# Designing an antibody against a GH32 C-terminal domain-containing protein from Duncaniella

Target sequence: MKSVSKTSLGSKARTYSIPELCEIDMEISPKKAESVEIELSNAAGEKVVMIYDAKSDSLSFDRCKSGIVDFSQDFPAVTVSPAYTDGDKVGLRIFIDRSSIEVFGKDGRFAMTNLVFPNSPYSRLSVRATGGSARLSDLKIYSITVE

Starting Fv, with heavy (HC) and light (LC) chains each numbered sequentially: VH: QVQLQESGPGLVKPSETLSLTCTVSGGSDSYIIYSLGWIRQPPGKGLEWIGSIFRTGSTFYNPSLKSRVTISVDTSKNQFSLKMNSMTAADTAVYYCARFGIIIEDPGGPRSSYVADYWGQGTLVTVSS VL: QSALTQPPSVSGAPGQRVAISCTGSSANIGGRNYVHWYQQLPRTAPKLLIYGDSKRPSGVPDRFSGSQSGTSASLVITGLQPEDEADYFCQSYDTSLGGNVFGTGTKVTVL

Computed backbone of the complex, before any changes:
């Protein structure tokens, strides 16, 4: 388990190492920011980009550059869910498996499940804010051992 | 309110590349996650979606046009562009840029429907020798 | 490009009701994808008329209504007025194409 103290988020990304199989628990206060970007990436530059849009209270999940995506025309996709936040906090649980990423709201109001086929495991979490500063008020990274 | 304006040449020679730019301004109601896209309408005919670009830079293209089309965005200028190679007379059309807003669905499906809620005025592009 | 099928034209006298069909497939309308409608007045850009099957943006009169059933959608204009003379297009998302698809368009003529 890795835990991070309260941290200010601005245009410069905060970056953390992550295990291949992990759960990421985070809480973000958007404050004045227009959006918060959460990126999972590997050294080959393959990535999943999530954006929380504070104005619409929604979360997008972009897997278009996540790895192998060209086997179906519909696979490279951006999906969007309402976040159903109850004020100024966004709580997320993100489960990273070998071929899937699942994102849950901590209050249980939404879930997003996406298959991914990266050529190497995602090893990096980056978080930043756009259009103003935000706060990362809780971040915990749990390694998941083989089931 | 969101406004879109197309710019670029009105005349293109056969086999050459069309280059159009769309400038996006306003935005008092820009709280919906959206994409920016190009749509064309040949004279007296219907609408054909060309492609769209999401704010992450991810692009989506009509498969019938994908081999000839590149859409890019310059977020610092609030602009996005269309390049279409190998133009022919069949490509003569009014070209529109548009914003595709998303209707956020409850968790029943990964596919949200995109609606063109703001359109540019359109620019006629004629392909002739 | 695959297209959603609309009748080429419909007509009605002022005050009458006209209906415009939009027929798709399981890859689009029948796949739980919303239908949107656009009005294109002569020599102008299209304008959003109906979204999310049946919702009207602010400023669109309630004589315009939309519905969806199965693989088809319908736009109904009641109390037809001369300013309703325009082309009307439906639009949805198509999963087999991985993108947007428009209808073939319907010209409404007011007699």
């Amino acid at each position: 388990m890795k835990s991070v103290s309260k941290t200010s988020l601005g245009s410069k990304a905060r970056t953390y190492s992550i295990p291949e199989l992990c759960e990421i628990d985070m809480e973000i206060s958007p404050k004045k920011a227009e959006s918060v970007e959460i990126e999972l990436s590997n050294a080959a530059g393959e990535k999943v980009v999530m954006i929380y849009d504070a104005k619409s209270d929604s979360l997008s999940f972009d897997r278009c550059k996540s790895g192998i995506v060209d086997f179906s025309q519909d696979f490279p996709a951006v999906t969007v869910s309402p976040a159903y936040t109850d004020g100024d906090k966004v709580g997320l649980r993100i489960f990273i498996d070998r071929s899937s990423i699942e994102v849950f709201g901590k209050d249980g109001r939404f879930a997003m499940t996406n298959l991914v086929f990266p050529n190497s495991p995602y090893s990096r979490l980056s978080v930043r804010a756009t259009g103003g500063s935000a706060r990362l008020s809780d971040l915990k990274i749990y390694s998941i051992t083989v089931e | 309110q969101v406004q879109l304006q197309e710019s670029g040449p009105g005349l293109v020679k056969p086999s050459e590349t069309l280059s159009l730019t769309c400038t996006v301004s306003g935005g008092s109601d820009s709280y919906i996650i959206y994409s920016l896209g190009w749509i064309r309408q040949p004279p007296g005919k219907g609408l054909e979606w060309i492609g769209s670009i999401f704010r992450t830079g991810s692009t989506f293209y009509n498969p019938s046009l994908k081999s000839r089309v590149t859409i890019s965005v310059d977020t610092s200028k609030n602009q996005f562009s269309l390049k279409m190679n190998s133009m022919t007379a069949a490509d003569t059309a009014v070209y529109y840029c548009a914003r595709f807003g998303i209707i956020i669905e409850d968790p029943g499906g990964p596919r949200s429907s995109y609606v063109a809620d703001y359109w540019g005025q359109g620019t006629l592009v004629t392909v002739s020798s | 490009q695959s297209a959603l099928t609309q009748p080429p034209s419909v007509s009605g006298a002022p005050g009458q009701r006209v209906a415009i069909s939009c027929t798709g497939s399981s890859a689009n309308i029948g796949g739980r994808n919303y239908v949107h409608w656009y009005q294109q007045l002569p020599r102008t850009a299209p304008k959003l008329l109906i979204y999310g099957d049946s919702k009207r943006p602010s400023g669109v009169p309630d004589r315009f209504s939309g519905s969806q059933s199965g693989t088809s959608a319908s736009l109904v204009i009641t109390g037809l007025q001369p300013e309703d003379e325009a082309d009307y297009f439906c639009q949805s998302y198509d999963t087999s194409l991985g993108g947007n698809v428009f209808g073939t368009g319907t010209k409404v003529t007011v007699l």

All structures and binding outcomes here are computed predictions, not measurements.

## 1. What does tyrosine do in place of HC Ile33?

The modelled interface deteriorates sharply. In the starting design, our first reference, this CDR-H1 isoleucine rests on the target's strand residues Asp53, Ser58, Ser60 and Val80. The mutant has no reliable pose, suggesting that a large, rigid ring fits poorly here.

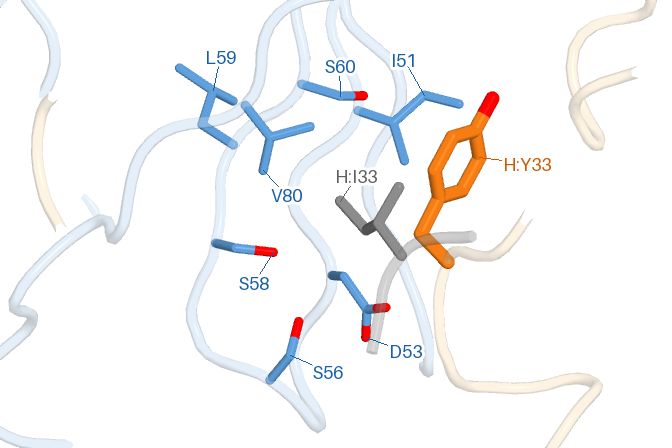
Tyrosine (orange) in place of HC Ile33 (gray), overlaid on the reference pose, with target residues including Asp53, Ser58, Ser60 and Val80 in blue. Only one of the repeated predictions is pictured each time, with dashes for its possible hydrogen bonds; a bond that most other predictions lack is treated as absent in the text.

## 2. How does valine fare in place of LC Tyr93?

Here the modelled interface deteriorates severely. The CDR-L3 tyrosine only grazes target Asp74, yet with valine the complex cannot be placed confidently. So light a contact does not explain the loss; the ring may also support the antibody's own loops.

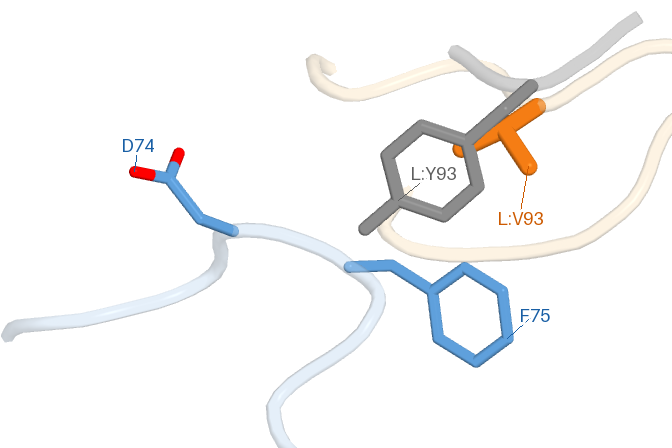
Valine in place of LC Tyr93, near target Asp74 and Phe75.

## 3. What happens with proline in place of HC Ile104?

The modelled interface improves, and this mutant becomes the reference. Proline keeps isoleucine's contacts with target Val80 and Pro82 and adds Ser81, while neighboring HC Glu105 gains a backbone-to-backbone hydrogen bond with Val80. Proline restricts backbone rotation, so it may hold CDR-H3 in a shape that suits this target strand.

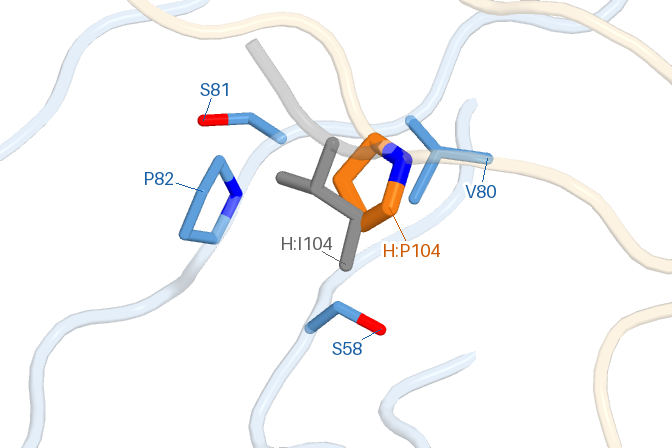
Proline in place of HC Ile104, beside target Val80, Ser81 and Pro82.

## 4. What about tyrosine in place of HC Ile33, with glycine in place of HC Tyr114?

The pair makes the modelled interface deteriorate greatly. Tyr33 keeps target Ser60 and reaches Val80 but loses Asp53, and Gly114 gives up a faint touch on Val78. HC Phe60 gains target Pro76, but HC Arg55, Thr56 and Pro104 lose their packing on Ile51, Val49 and Val80, respectively. Tyr33 was harmful alone, though glycine may add to the damage.

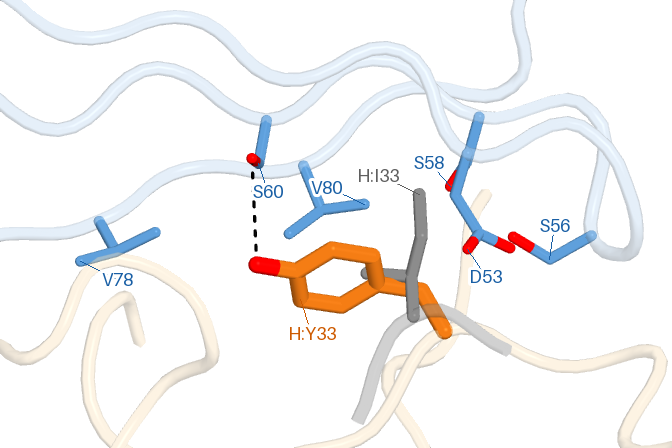
Tyrosine in place of HC Ile33, with the reference overlaid on the new pose, near target Asp53, Ser60 and Val80.

## 5. How do histidine in place of HC Phe54 and leucine in place of HC Pro104 fare?

The modelled interface deteriorates. Histidine in CDR-H2 still meets target Val78, while leucine keeps Val80 and Pro82 but drops Ser81. HC Ile32 gains target Ile51 as HC Arg55 loses it, and HC Ile33 leaves Asp53 and Ser60. Either a more polar ring against valine or a looser CDR-H3 could be responsible.

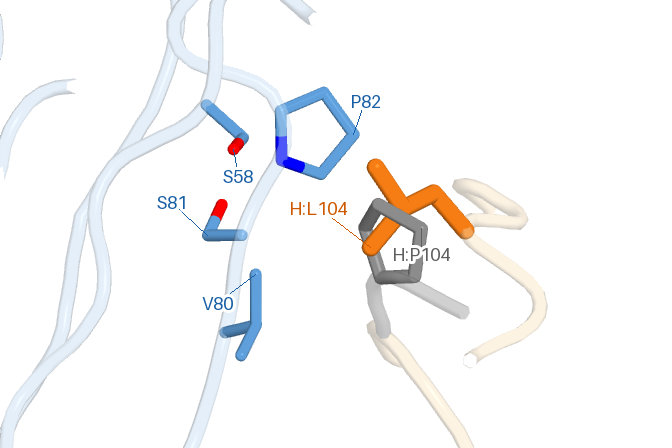
Leucine in place of HC Pro104, beside target Val80, Ser81 and Pro82.

## 6. What follows from isoleucine in place of HC Ser30 and leucine in place of HC Ile33?

A steep deterioration of the modelled interface follows, leaving no dependable pose. In the reference, Ser30 brushes the target's loop residues Lys55 and Ser56, and Ile33 lies against Asp53 and Ser60. A branched hydrophobic group may be awkward beside that polar loop, but this mutant cannot separate the two substitutions.

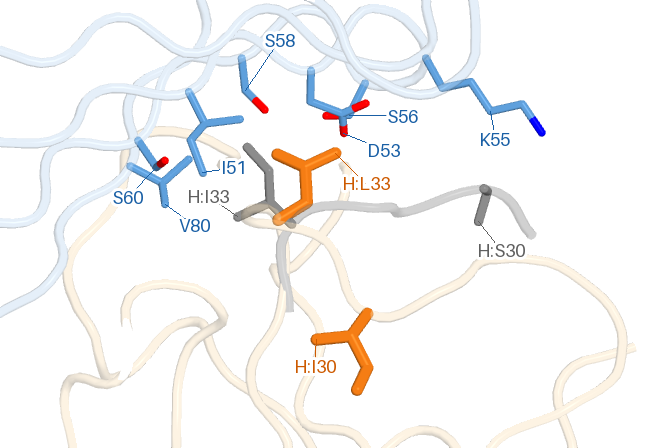
Isoleucine in place of HC Ser30 and leucine in place of HC Ile33, overlaid on the reference pose near target Asp53, Lys55, Ser56 and Ser60.

## 7. What about glycine in place of HC Ile32 and asparagine in place of HC Ser112?

With both, the modelled interface improves, and they enter the reference. Ile32 lay against target Glu34 and Asp53, whereas glycine just skims Asp53 and Ser56. In CDR-H3, Ser112 hydrogen-bonded to the backbone of target Val80; the longer asparagine bonds to the backbone of Val78 and rests on Thr79. Removing a greasy group from beside acids could help, as could the amide's fit along the strand.

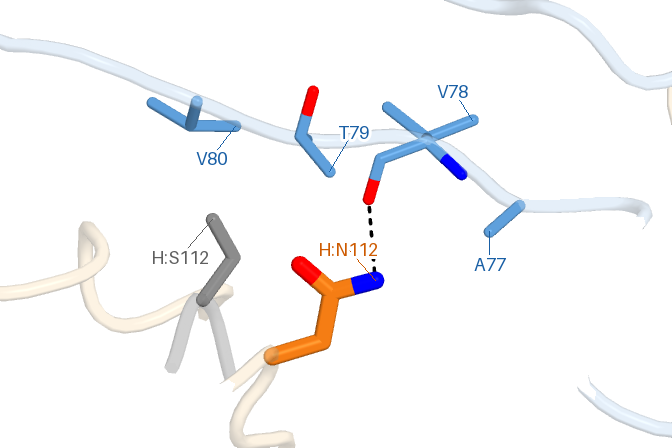
Asparagine in place of HC Ser112, alongside target Val78, Thr79 and Val80.

## 8. How does tyrosine in place of HC Ile33 combine with isoleucine in place of HC Phe60?

The modelled interface deteriorates markedly, and no convincing pose emerges. Ile33 now spans target Asp53, Ser58, Leu59, Ser60 and Val80, while Phe60 covers the largely nonpolar Cys64, Ala77 and Val78. Isoleucine may cover that patch less well, but tyrosine at 33 could account for the result alone.

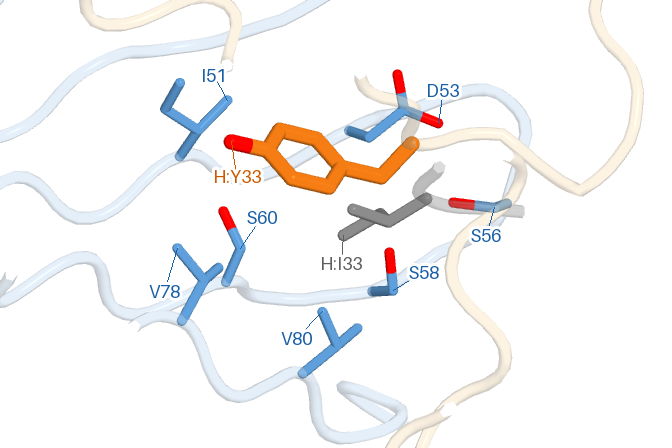
Tyrosine in place of HC Ile33, near target Asp53, Ser58, Ser60 and Val80.

## 9. What do histidine in place of HC Tyr31 and arginine in place of HC Ile33 do?

Together they cause a large deterioration in the modelled interface, whose pose becomes uncertain. The reference has Tyr31 against target Lys55 and Ile33 across the strands. Arginine could in principle pair with target Asp53, but its length and charge may suit this site poorly. Histidine's share is unknown.

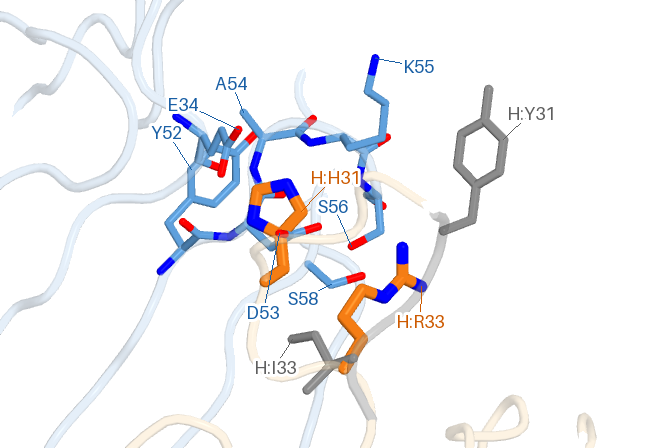
Histidine in place of HC Tyr31 and arginine in place of HC Ile33, overlaid on the reference pose near target Glu34, Asp53, Lys55 and Ser58.

## 10. What happens with tyrosine in place of HC Arg55 and phenylalanine in place of HC Ser58?

The modelled interface deteriorates heavily. HC Arg55 hydrogen-bonds to target Ser35 and leans on Ile51, while HC Ser58 bonds to Asp62 and touches Cys64. With the rings installed, no pose is trustworthy. Phenylalanine cannot replace serine's hydroxyl, and either ring might crowd CDR-H2.

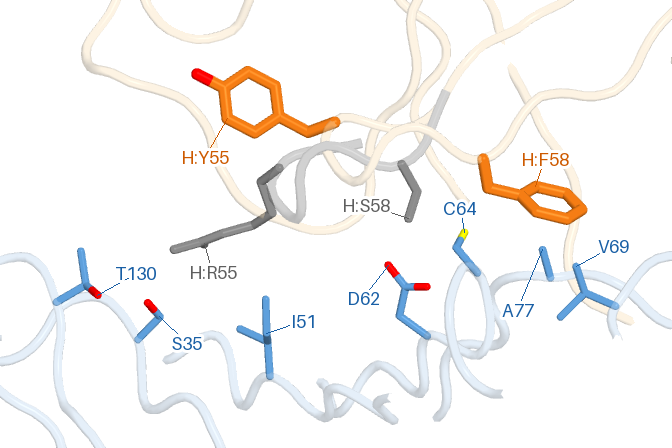
Tyrosine in place of HC Arg55 and phenylalanine in place of HC Ser58, near target Ser35, Ile51, Asp62 and Cys64.

## 11. What does leucine alone do in place of HC Ile33?

The modelled interface is essentially unchanged, so the reference stays. Leucine keeps target Asp53, Ser58, Ser60 and Val80, trading Leu59 for Ile51. An aliphatic side chain of equal size apparently serves as well. This casts suspicion on Ile30 in mutant 6, although the reference has changed since then.

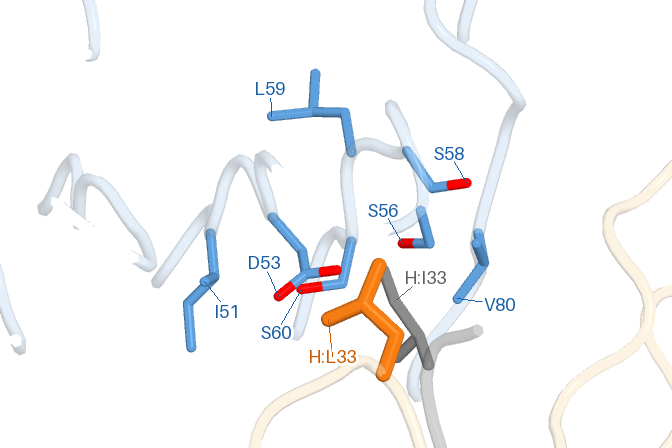
Leucine in place of HC Ile33, among target Ile51, Asp53, Ser58, Ser60 and Val80.

## 12. What about leucine in place of HC Ile33, with serine in place of LC Thr95?

This time the modelled interface improves, and both substitutions carry forward. Leucine gains target Ile51 and keeps Asp53, Ser58 and Ser60, but leaves Leu59 and Val80. In CDR-L3, serine sits against target Asp74 just as threonine did. Since leucine alone was neutral, the gain seems to come from serine or the pairing, though the contacts do not show why.

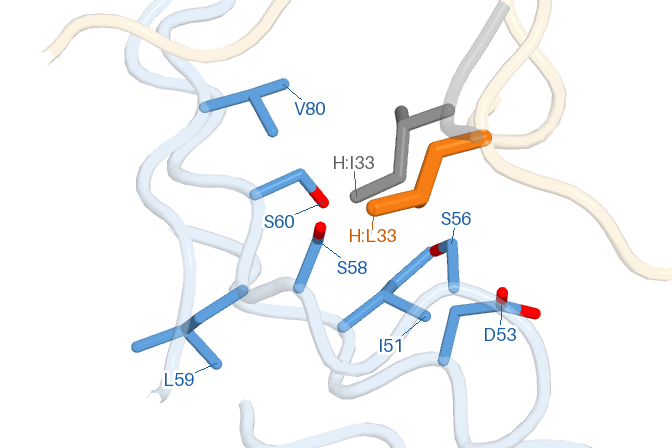
Leucine in place of HC Ile33, near target Ile51, Asp53, Ser58 and Ser60.

## 13. How do valine in place of HC Leu33 and phenylalanine in place of HC Arg55 fare?

The modelled interface deteriorates substantially. The shorter valine retains only target Asp53, losing Ile51, Ser58 and Ser60. Phenylalanine still meets Ile51 but cannot make arginine's hydrogen bond to Ser35. HC Phe60 picks up target Pro76, evidently too little to offset the lost packing, the lost bond, or both.

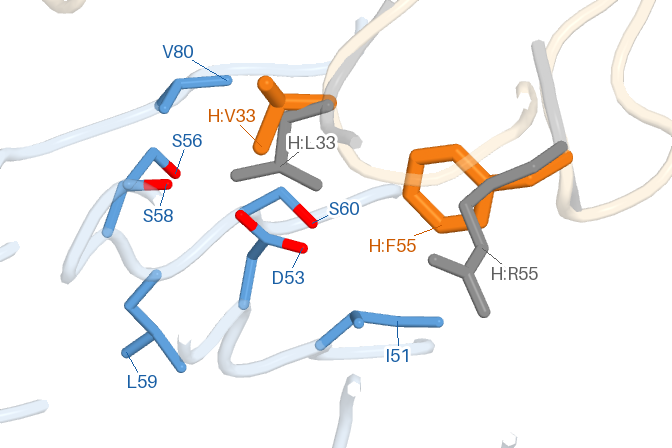
Valine in place of HC Leu33 and phenylalanine in place of HC Arg55, with target Ile51, Asp53, Ser58 and Ser60.

## 14. What does glutamate do in place of HC Ser58?

The modelled interface deteriorates drastically, with no credible pose. Serine hydrogen-bonds to target Asp62 and nestles against Cys64. Glutamate would bring extra bulk and a negative charge next to that aspartate. Together with mutant 10, this suggests the site needs a small hydrogen-bond donor.

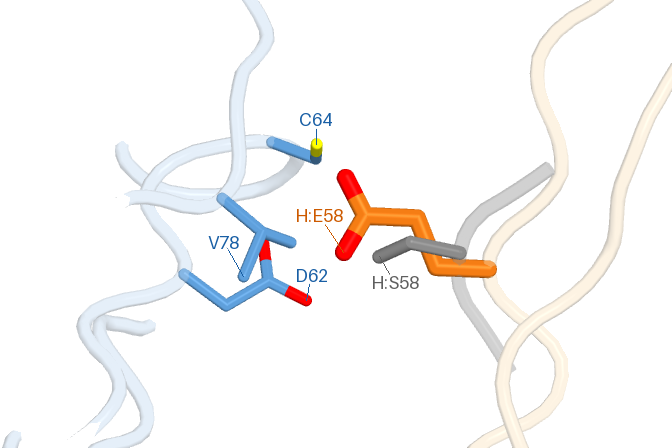
Glutamate in place of HC Ser58, overlaid on the reference pose near target Asp62, Cys64 and Val78.

## 15. What happens with asparagine in place of HC Tyr31?

The modelled interface deteriorates. Asparagine exchanges tyrosine's packing on target Glu34 for a hydrogen bond to Ser56. Farther away, HC Pro104 loses Val80 and Ser81, and HC Glu105 loses its backbone bond to Val80. The ring may help seat the antibody so that CDR-H3 can reach its strand.

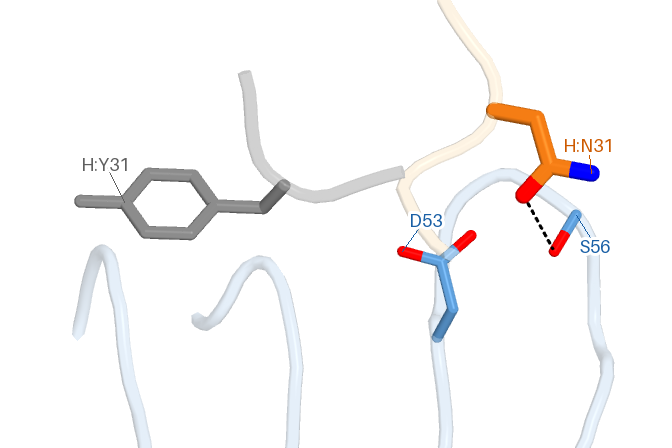
Asparagine in place of HC Tyr31, with the reference overlaid on the new pose, near target Asp53 and Ser56.

## What does this target want from a binder?

The best design is mutant 12, carrying HC Gly32, Leu33, Pro104 and Asn112 with LC Ser95. Its modelled interface is confidently placed and greatly improved over the start.

Final sequences: VH: QVQLQESGPGLVKPSETLSLTCTVSGGSDSYGLYSLGWIRQPPGKGLEWIGSIFRTGSTFYNPSLKSRVTISVDTSKNQFSLKMNSMTAADTAVYYCARFGIIPEDPGGPRNSYVADYWGQGTLVTVSS VL: QSALTQPPSVSGAPGQRVAISCTGSSANIGGRNYVHWYQQLPRTAPKLLIYGDSKRPSGVPDRFSGSQSGTSASLVITGLQPEDEADYFCQSYDSSLGGNVFGTGTKVTVL

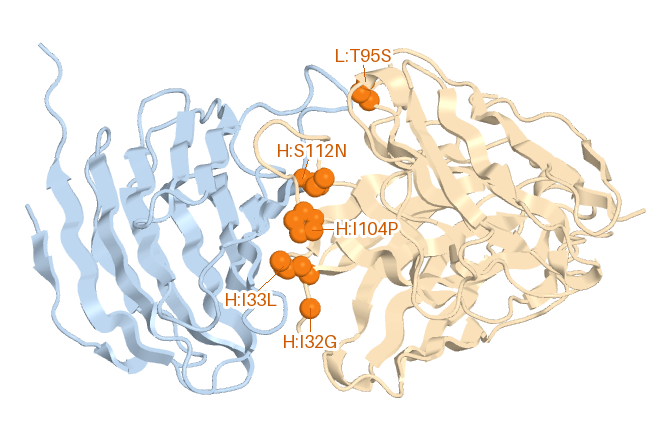
The final complex, with the target pale blue, the antibody pale orange and side chains that differ from the start as orange spheres.

The predictions favor a CDR-H3 fitted along the target strand from Val78 to Pro82. HC Ile102 and Pro104 supply nonpolar packing, while Glu105, Asn112 and Tyr114 hydrogen-bond to the target's backbone. In CDR-H1, they favor leucine or isoleucine at 33 and tyrosine at 31, with glycine at 32 supported only alongside Asn112.

In CDR-H2, the favored design keeps HC Phe54 and Phe60 around target Val78, Arg55 bonding to Ser35, and the small hydroxyl residues Thr56 and Ser58 bonding to Asp62. Target Asp74 is met by LC Tyr93, LC Ser95 and a salt bridge from HC Arg111, while HC Asp29 pairs with target Lys55. Neither salt bridge was tested directly.

The predictions disfavor tyrosine at HC 33, glutamate at HC 58, asparagine at HC 31 and valine at LC 93. Arginine or valine at HC 33 and rings at HC 55 or 58 also look risky, though these appeared only alongside other substitutions.